# An antibody Fv at the helical face of a DUF2249 protein

The starting design was an antibody Fv modelled against a DUF2249 domain-containing protein from Actinomycetes. It sat across a target helix, with VH covering much of that helix and a neighboring strand, and VL resting near the helix's beginning. All structures and binding effects described here were computed, and none was measured.

Target sequence: MAVEPIELKTPDAAETKASGCACGHENTSEIVLDVRSIPHAIRHATIFGALGSIAPGFSLDIVADHNPLPLLAQLDEKQPGNFAVSYVTDGPDEWKVRFTRA

Starting design: VH: EVQLVQSGAEVKKPGESLKISCKGSGYNFNTGFLGWVRQMPGKGLEWMGMISPYYSFTYYSEKFKVQVTISADKSISTAYLQWSSLKASDTAMYYCARLPFYLDDDQDYWGQGTLVTVSS VL: DIVMTQTPLSLSVTPGQPASISCRSSQSLPEDFGYSLFHWYLQKPGQSPQLLIYEISNRASGVPDRFSGSGSGTDFTLKISRVEAEDVGVYYCMQMKQVPLTFGQGTKVEIK

Predicted structure:
């Protein structure tokens, strides 16, 4: 079983921004996985592998072309307590969902 | 056995508030999504919204977003549908339902329905 | 919103004859994460709705094999090979791909 690396940016880059910024989005080290480009045959395994590789306190943003409700349902059943979830972009054309490892 | 048990029928007047409930048992209430469906007398099914108790996300049909509040109390495995001011047009049967959202969930569960009658 | 359009809205069937109900979605319902979020429900008189066919073509537990579902993209079909008296009720298609979740208008099936 291999977990695919998802490190597009390192945690150190996320820590270079001053805390307390009013905009809250100046941390440029967010890891983004655009699943719209991933073939359907490997999409599920790629997403769960990427989520499993995130260190505590770090986040992965998943970008999809619709609200990934099946992913949310499956994640809360199979990995309860592992992630906090928030919507960064909530459609209608692009859905960006942030998963923060607890 | 999975059960969704709803609160009893309500007879109300326009302008009154109401909170109806849906208690789940026989499964982990915190998982998945629990939805509310309206059926007006003699009409079809309308999805109103749903809640993810685990993530505390609530999703609404735009039609119902300002008319009702959906909430849950995880400690007692109960979801709620709430009106601050009922209208006669709110007369309907209201179902709660756990709907299938992934491969291993080939069953759904529905409450027995709560009839709400709003008349002056 | 994804509009689900059922045809016919009413169907009167002689027992033992086949029946077919069509459902068209206003947008394509592609498979996502290995899931097809299109279902058929049956509401028998005086009862809560119940799942009949999930993910286009899979029969829910306890559903007889005279029920079958098919379709893809925007066009979906429910077939009953031989209608029986217990099949009376209102049939709904439903999409769960996109909020708001939406039902078709319903198809009332009755025995003549």
């Amino acid at each position: 079983m291999a977990v695919e690396p998802i490190e597009l940016k390192t945690p150190d880059a996320a820590e270079t921004k001053a805390s307390g910024c009013a905009c809250g989005h100046e941390n440029t080290s967010e890891i983004v996985l655009d699943v719209r480009s991933i073939p359907h045959a490997i999409r599920h395994a790629t997403i769960f592998g990427a989520l499993g590789s995130i260190a505590p306190g770090f986040s992965l943003d998943i970008v999809a072309d619709h609200n990934p409700l099946p992913l949310l349902a499956q994640l809360d059943e199979k990995q309860p307590g592992n992630f906090a979830v928030s919507y960064v972009t909530d459609g209608p054309d692009e859905w960006k969902v942030r998963f923060t490892r607890a | 056995e999975v059960q969704l048990v709803q609160s009893g029928a309500e007879v109300k007047k326009p302008g009154e508030s109401l909170k109806i409930s849906c208690k789940g048992s026989g499964y982990n209430f915190n998982t998945g999504f629990l939805g509310w469906v309206r059926q007006m007398p003699g009409k079809g099914l309308e999805w109103m919204g749903m809640i993810s108790p685990y993530y505390s996300f609530t999703y609404y049909s735009e039609k119902f977003k300002v008319q009702v509040t959906i909430s849950a109390d995880k400690s007692i495995s109960t979801a709620y549908l709430q009106w601050s001011s009922l209208k006669a047009s709110d007369t309907a049967m209201y179902y709660c339902a756990r709907l299938p959202f992934y491969l291993d969930d080939d069953q759904d569960y529905w409450g027995q329905g709560t009839l709400v009658t709003v008349s002056s | 919103d994804i509009v689900m359009t059922q045809t016919p809205l009413s169907l009167s069937v002689t027992p033992g004859q086949p029946a077919s109900i069509s459902c068209r979605s206003s947008q394509s319902l592609p498979e996502d994460f290995g899931y097809s979020l299109f279902h058929w429900y049956l509401q028998k008189p005086g009862q809560s709705p119940q799942l009949l066919i999930y993910e286009i073509s899979n029969r829910a537990s306890g559903v007889p094999d005279r029920f079958s579902g098919s379709g893809s993209g925007t066009d979906f079909t429910l077939k009953i090979s031989r209608v029986e008296a217990e099949d009376v009720g209102v049939y709904y298609c439903m999409q769960m791909k996109q909020v708001p979740l939406t039902f078709g208008q319903g198809t009332k099936v009755e025995i003549k």

Numbering runs sequentially along each chain. Binder residues are marked VH or VL, and unmarked residues belong to the target.

## The helix and its flanks

Round 1 introduced valine in place of VH Thr31, which lay against Asp76, and threonine in place of VH Tyr102, which touched Ala73 and Gln74 and hydrogen-bonded to Glu77. The pair was inferior by the score. Both positions kept their contacts and the valine reached Glu77, but VH Asp105 also came close to that glutamate. Charge repulsion, or a nonpolar group beside the carboxylate, may have been responsible.

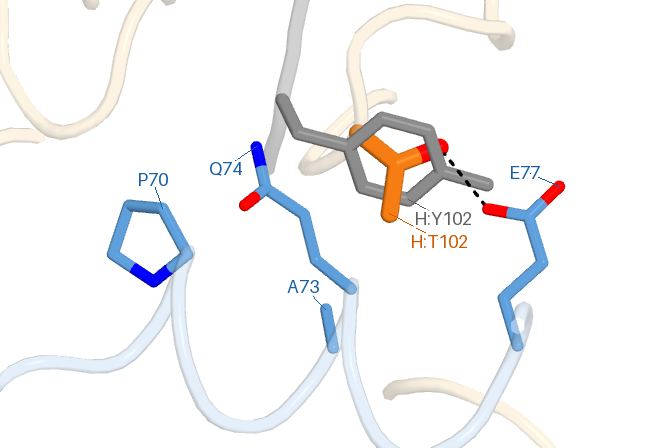
Threonine (orange) in place of VH Tyr102 (gray), with target Ala73, Gln74 and Glu77 in blue. Each close-up shows one of several predicted models, with close polar atoms joined by dashes; some don't hold up in repeat predictions, and the text doesn't count them.

Round 2 put leucine in place of VH Tyr102, the Glu77 partner, and histidine in place of VL Tyr35, which hydrogen-bonded to Gln74. The calculation showed no clear preference, and the starting design remained the incumbent. Leucine touched only Gln74, which histidine scarcely reached, suggesting that neither hydrogen bond was essential.

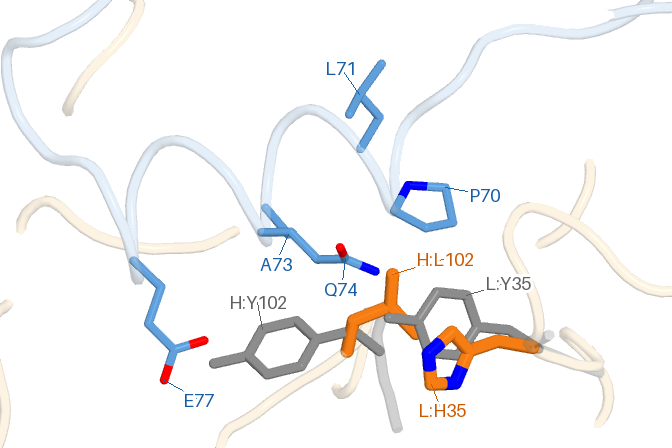
Leucine in place of VH Tyr102 and histidine in place of VL Tyr35, near Gln74 and Glu77.

Round 3 combined alanine in place of VH Gly32, whose backbone bonded to Asp76, with leucine in place of VL Phe33, which nestled against Ile47, Pro68 and Leu71. The predicted loss was large. No reliable pose emerged, so crowding at the glycine site and poorer filling of the hydrophobic patch both remained possible causes.

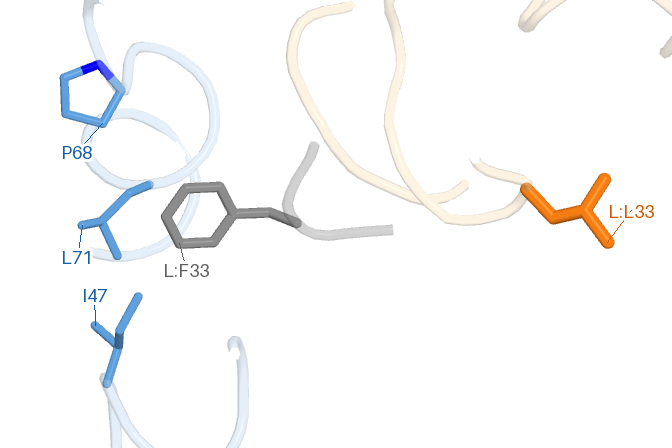
Leucine in place of VL Phe33, overlaid on the earlier pose with Ile47, Pro68 and Leu71.

## The Val85 strand and the His66 loop

Round 4 tested isoleucine in place of VH Phe57, which rested on Val85 and Tyr87, and arginine in place of VL Lys97, which grazed His66 and Asn67. The calculation favored this variant, and it became the incumbent. Isoleucine preserved the strand contacts, while arginine settled against His66. Elsewhere, VH Phe33 gained Leu72 and VL Asp32 gained Pro70. Arginine's flat guanidinium group may have suited the histidine ring, although neither mutation was tested alone.

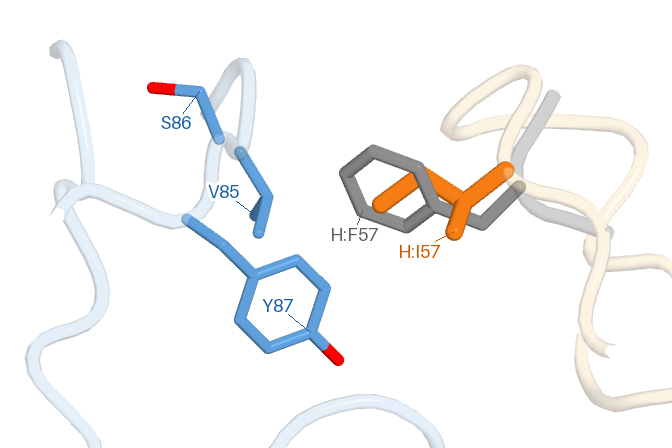
Isoleucine in place of VH Phe57, beside Val85, Ser86 and Tyr87.

In round 5, histidine went in place of VH Tyr55, which touched Leu72, Asp76 and Val85 and bonded to the target backbone. Tyrosine went in place of VL Asp32, which bonded to His66 and touched Pro70. The result was level by the score, and the incumbent stayed. Histidine bonded to Asp76 and met Ala84 and Val85, while tyrosine spread over the His66 loop and bonded to its backbone. The mutations may have been neutral or may have offset each other.

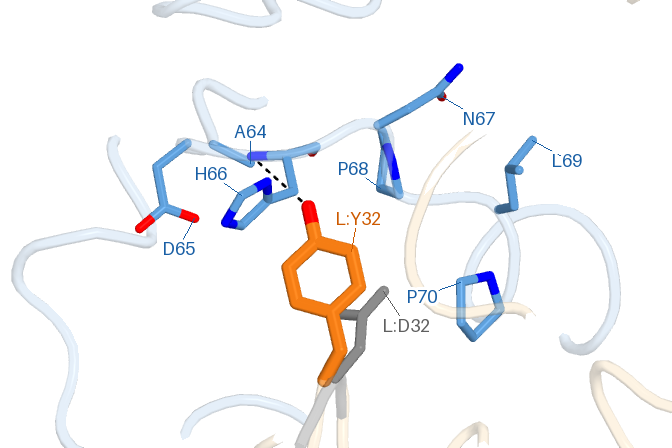
Tyrosine in place of VL Asp32, alongside His66, Asn67, Pro68 and Pro70.

Round 6 paired serine in place of VH Thr31, a neighbor of Asp76, with histidine in place of VH Tyr55, which spanned Leu72, Asp76 and Val85. This brought a predicted gain, and both mutations were carried forward. Serine hydrogen-bonded to Glu77, histidine bonded to Asp76 and the Val85 backbone, and VH Arg98 formed a salt bridge with Glu77. Better polar pairing with the two acids was a likely explanation.

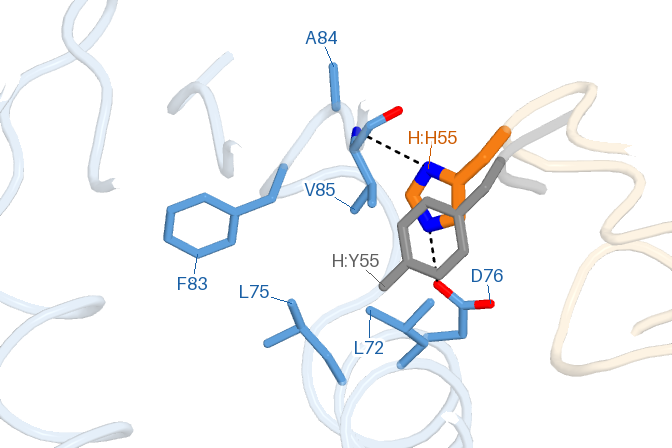
Histidine in place of VH Tyr55, with Leu72, Asp76, Ala84 and Val85.

## The acidic pair and the hydrophobic patches

Round 7 introduced valine in place of VH Ser31 and tyrosine in place of VL Asp32, the respective hydrogen-bond partners of Glu77 and His66. The calculation disfavored the combination. Tyrosine again covered the His66 loop, but valine could not hydrogen-bond through its side chain, and VH Gly32 lost its bond to Asp76. These losses apparently outweighed a salt bridge gained between VH Asp104 and Lys78.

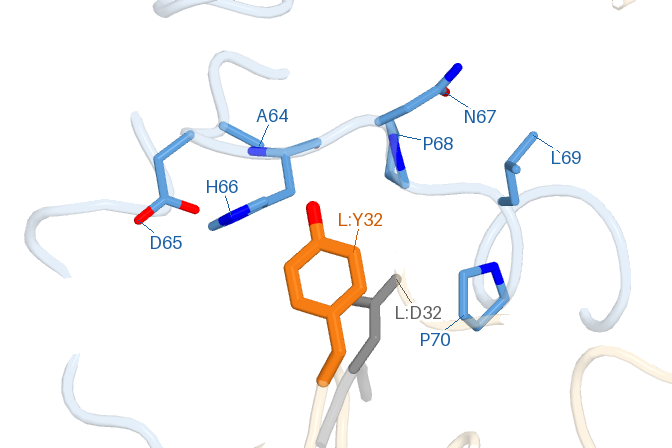
Tyrosine in place of VL Asp32, with the target segment from Ala64 to Pro70.

Round 8 put tryptophan in place of VH Tyr59, which touched Leu69 and bonded to Tyr87, and tyrosine in place of VL Phe33, which contacted Ile47, Pro68 and Leu71. By the score, the variant was inferior. Tryptophan kept the packing without the hydrogen bond, the new tyrosine found no stable contact, and the VH Gly32 bond disappeared. The nonpolar patch may have been a poor environment for a hydroxyl.

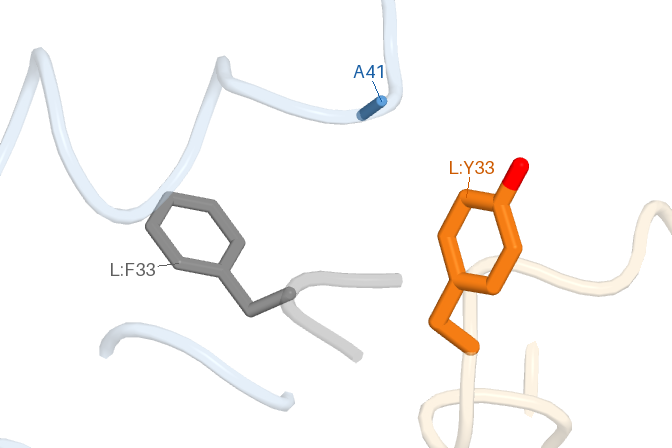
Tyrosine in place of VL Phe33, with target Ala41 and the old binder overlaid on the new pose.

Round 9 tested arginine in place of VH Gly32, the backbone partner of Asp76, and tyrosine in place of VL Asp32, which met His66 and Pro70. The calculation strongly disfavored the pair and could not place the binder with confidence. Because the same tyrosine had been accommodated in earlier poses, arginine was the likelier cause.

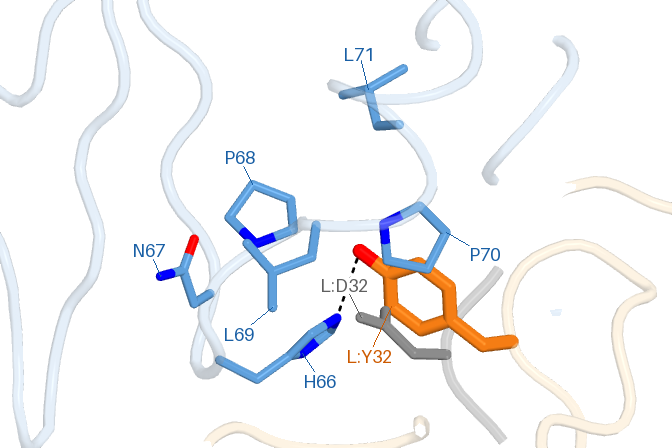
Tyrosine in place of VL Asp32, shown with His66 through Leu71.

Round 10 brought asparagine in place of VH Ser31, which bonded to Glu77, and lysine in place of VL Arg97, which leaned on His66. A predicted loss followed. Asparagine touched only Asp76, the VH Arg98 salt bridge vanished, and lysine hardly reached His66. Contacts acquired in rounds 4 and 6 were thus undone together, and either setback could have mattered.

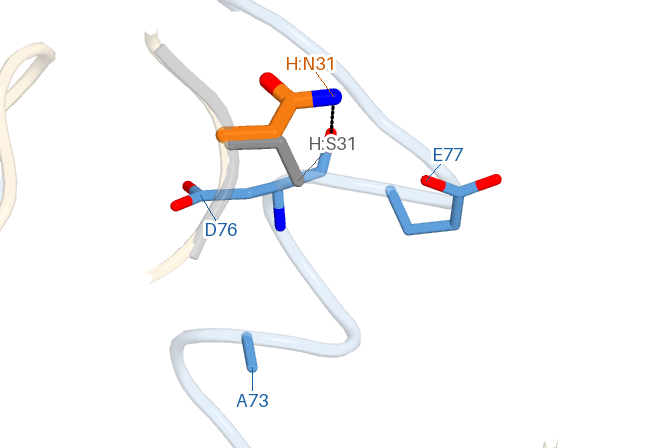
Asparagine in place of VH Ser31, near Ala73, Asp76 and Glu77.

Round 11 combined leucine in place of VH Phe33, which covered Leu69, Leu72 and Ala73, with tryptophan in place of VH Tyr102, then against Gln74, Glu77 and Lys78. The variant was far inferior by the score and had no dependable pose. Removing the central phenyl ring was a plausible cause, though tryptophan's bulk could not be excluded.

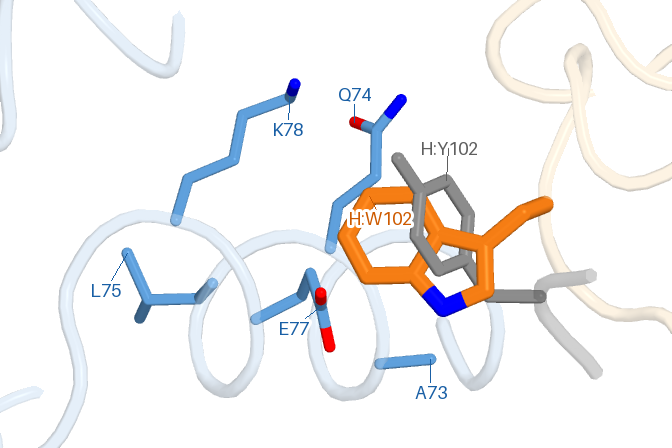
Tryptophan in place of VH Tyr102, shown with Gln74, Glu77 and Lys78.

In round 12, methionine went in place of VH Gly32 and asparagine in place of VH His55. Both old residues bonded to Asp76, and the histidine also engaged Ala84 and Val85. There was a large predicted loss, with the binding geometry unresolved. The resemblance to rounds 3 and 9 pointed toward the glycine mutation without isolating it.

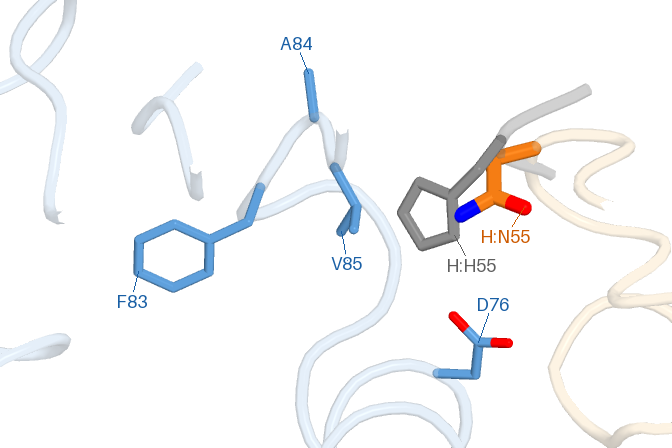
Asparagine in place of VH His55, with Asp76, Phe83, Ala84 and Val85.

## The two ends of the helix

Round 13 introduced valine in place of VH Tyr54, which bonded to the Gly81 backbone, and serine in place of VL Asp32, which engaged His66 and Pro70. This design was superior by the score and replaced the incumbent. Valine merely brushed Asp76, serine retained the aspartate's contacts, and VL Phe33 gained His66. The Gly81 bond seemed dispensable, and a small neutral residue may have let the VL loop fit more closely.

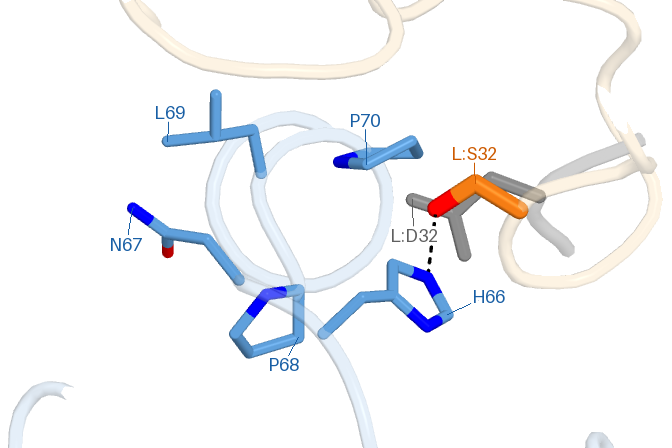
Serine in place of VL Asp32, beside His66, Pro68 and Pro70.

Round 14 put valine in place of VH Ser31 and tyrosine in place of VL Ser32, which bonded to Glu77 and His66, respectively. The pair was heavily disfavored by the calculation. Valine touched Glu77 without bonding, tyrosine lay along the loop but missed Pro70, and VL Phe33 lost His66, although VL Arg97 gained a bond there. Small hydroxyl side chains appeared preferable, but the contacts did not fully explain the size of the loss.

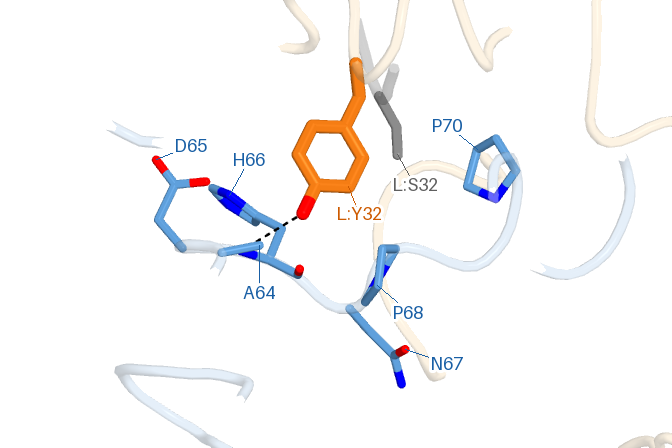
Tyrosine in place of VL Ser32, with His66, Asn67, Pro68 and Pro70.

Round 15 tested lysine in place of VH Asn30, at the fringe of Asp76, and threonine in place of VH Tyr102, which touched Gln74 and Glu77 and bonded to Lys78. Neither gain nor loss was predicted, so the incumbent stood. Lysine stayed peripheral, while threonine bonded to Glu77, perhaps compensating for the loss of the VH Arg98 salt bridge.

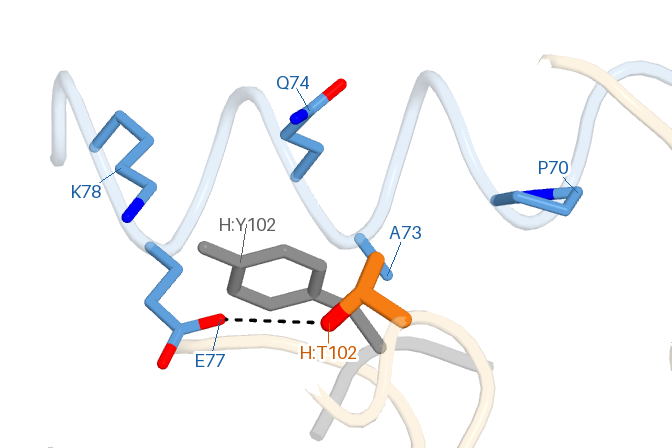
Threonine in place of VH Tyr102, near Ala73, Gln74, Glu77 and Lys78.

Round 16 paired phenylalanine in place of VH Gly32, which bonded to Asp76, with arginine in place of VH Ser52, which only skirted it. The outcome was a predicted loss. Phenylalanine lay against Glu77, and arginine touched Leu72 and formed a salt bridge with Asp76. However, Glu77 lost its bonds to VH Ser31 and VH Arg98, and Gln74 its bond to VL Tyr35. The new bridge probably did not repay that disruption.

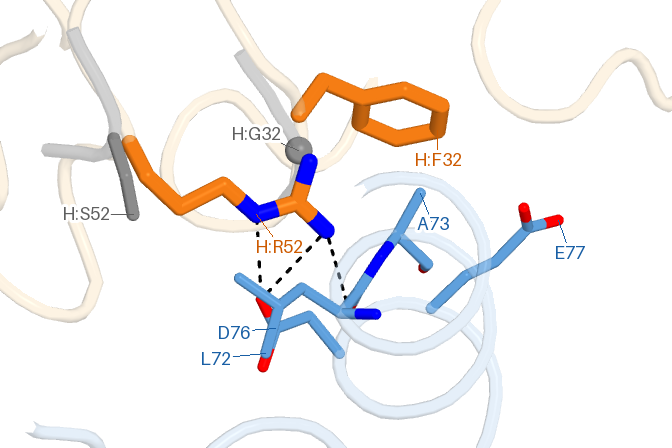
Arginine in place of VH Ser52 and phenylalanine in place of VH Gly32, with Leu72, Asp76 and Glu77.

## The interface as a whole

The round 13 design was the best overall, far superior to the start by the score, with a confidently predicted interface. It carried Ser31, Val54, His55 and Ile57 in VH, and Ser32 and Arg97 in VL.

Final design: VH: EVQLVQSGAEVKKPGESLKISCKGSGYNFNSGFLGWVRQMPGKGLEWMGMISPVHSITYYSEKFKVQVTISADKSISTAYLQWSSLKASDTAMYYCARLPFYLDDDQDYWGQGTLVTVSS VL: DIVMTQTPLSLSVTPGQPASISCRSSQSLPESFGYSLFHWYLQKPGQSPQLLIYEISNRASGVPDRFSGSGSGTDFTLKISRVEAEDVGVYYCMQMRQVPLTFGQGTKVEIK

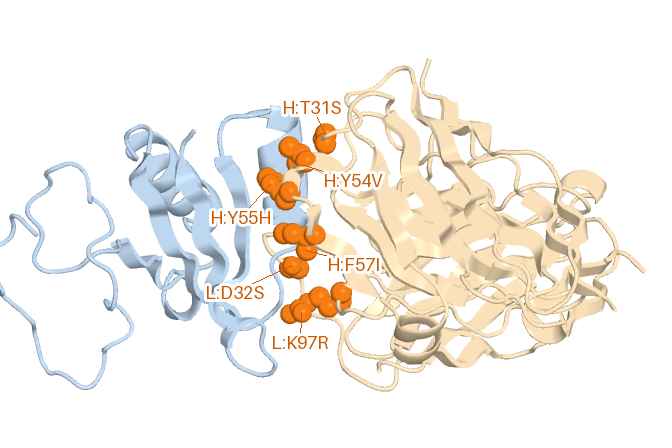
The final complex, with the target pale blue, the binder pale orange and the mutated side chains as orange spheres.

The predictions favored hydrophobic packing bordered by compact polar contacts. VH Phe33 covered Leu69, Leu72 and Ala73, VL Phe33 filled the patch around Ile47, Pro68 and Leu71, and VH Ile57 and VH Tyr59 met the strand. Asp76 and Glu77 were best served by VH Ser31, the VH Gly32 backbone, VH His55 and positively charged VH Arg98. Near His66, the preference was for small, neutral VL Ser32 alongside VL Arg97. VH positions 54 and 102 tolerated smaller side chains.

Since mutations always came in pairs, individual preferences remained inferences. The predictions argued against adding a side chain at VH Gly32, replacing Phe33 in either binder chain, and putting valine or asparagine at VH position 31, where serine supplied a hydrogen bond to Glu77.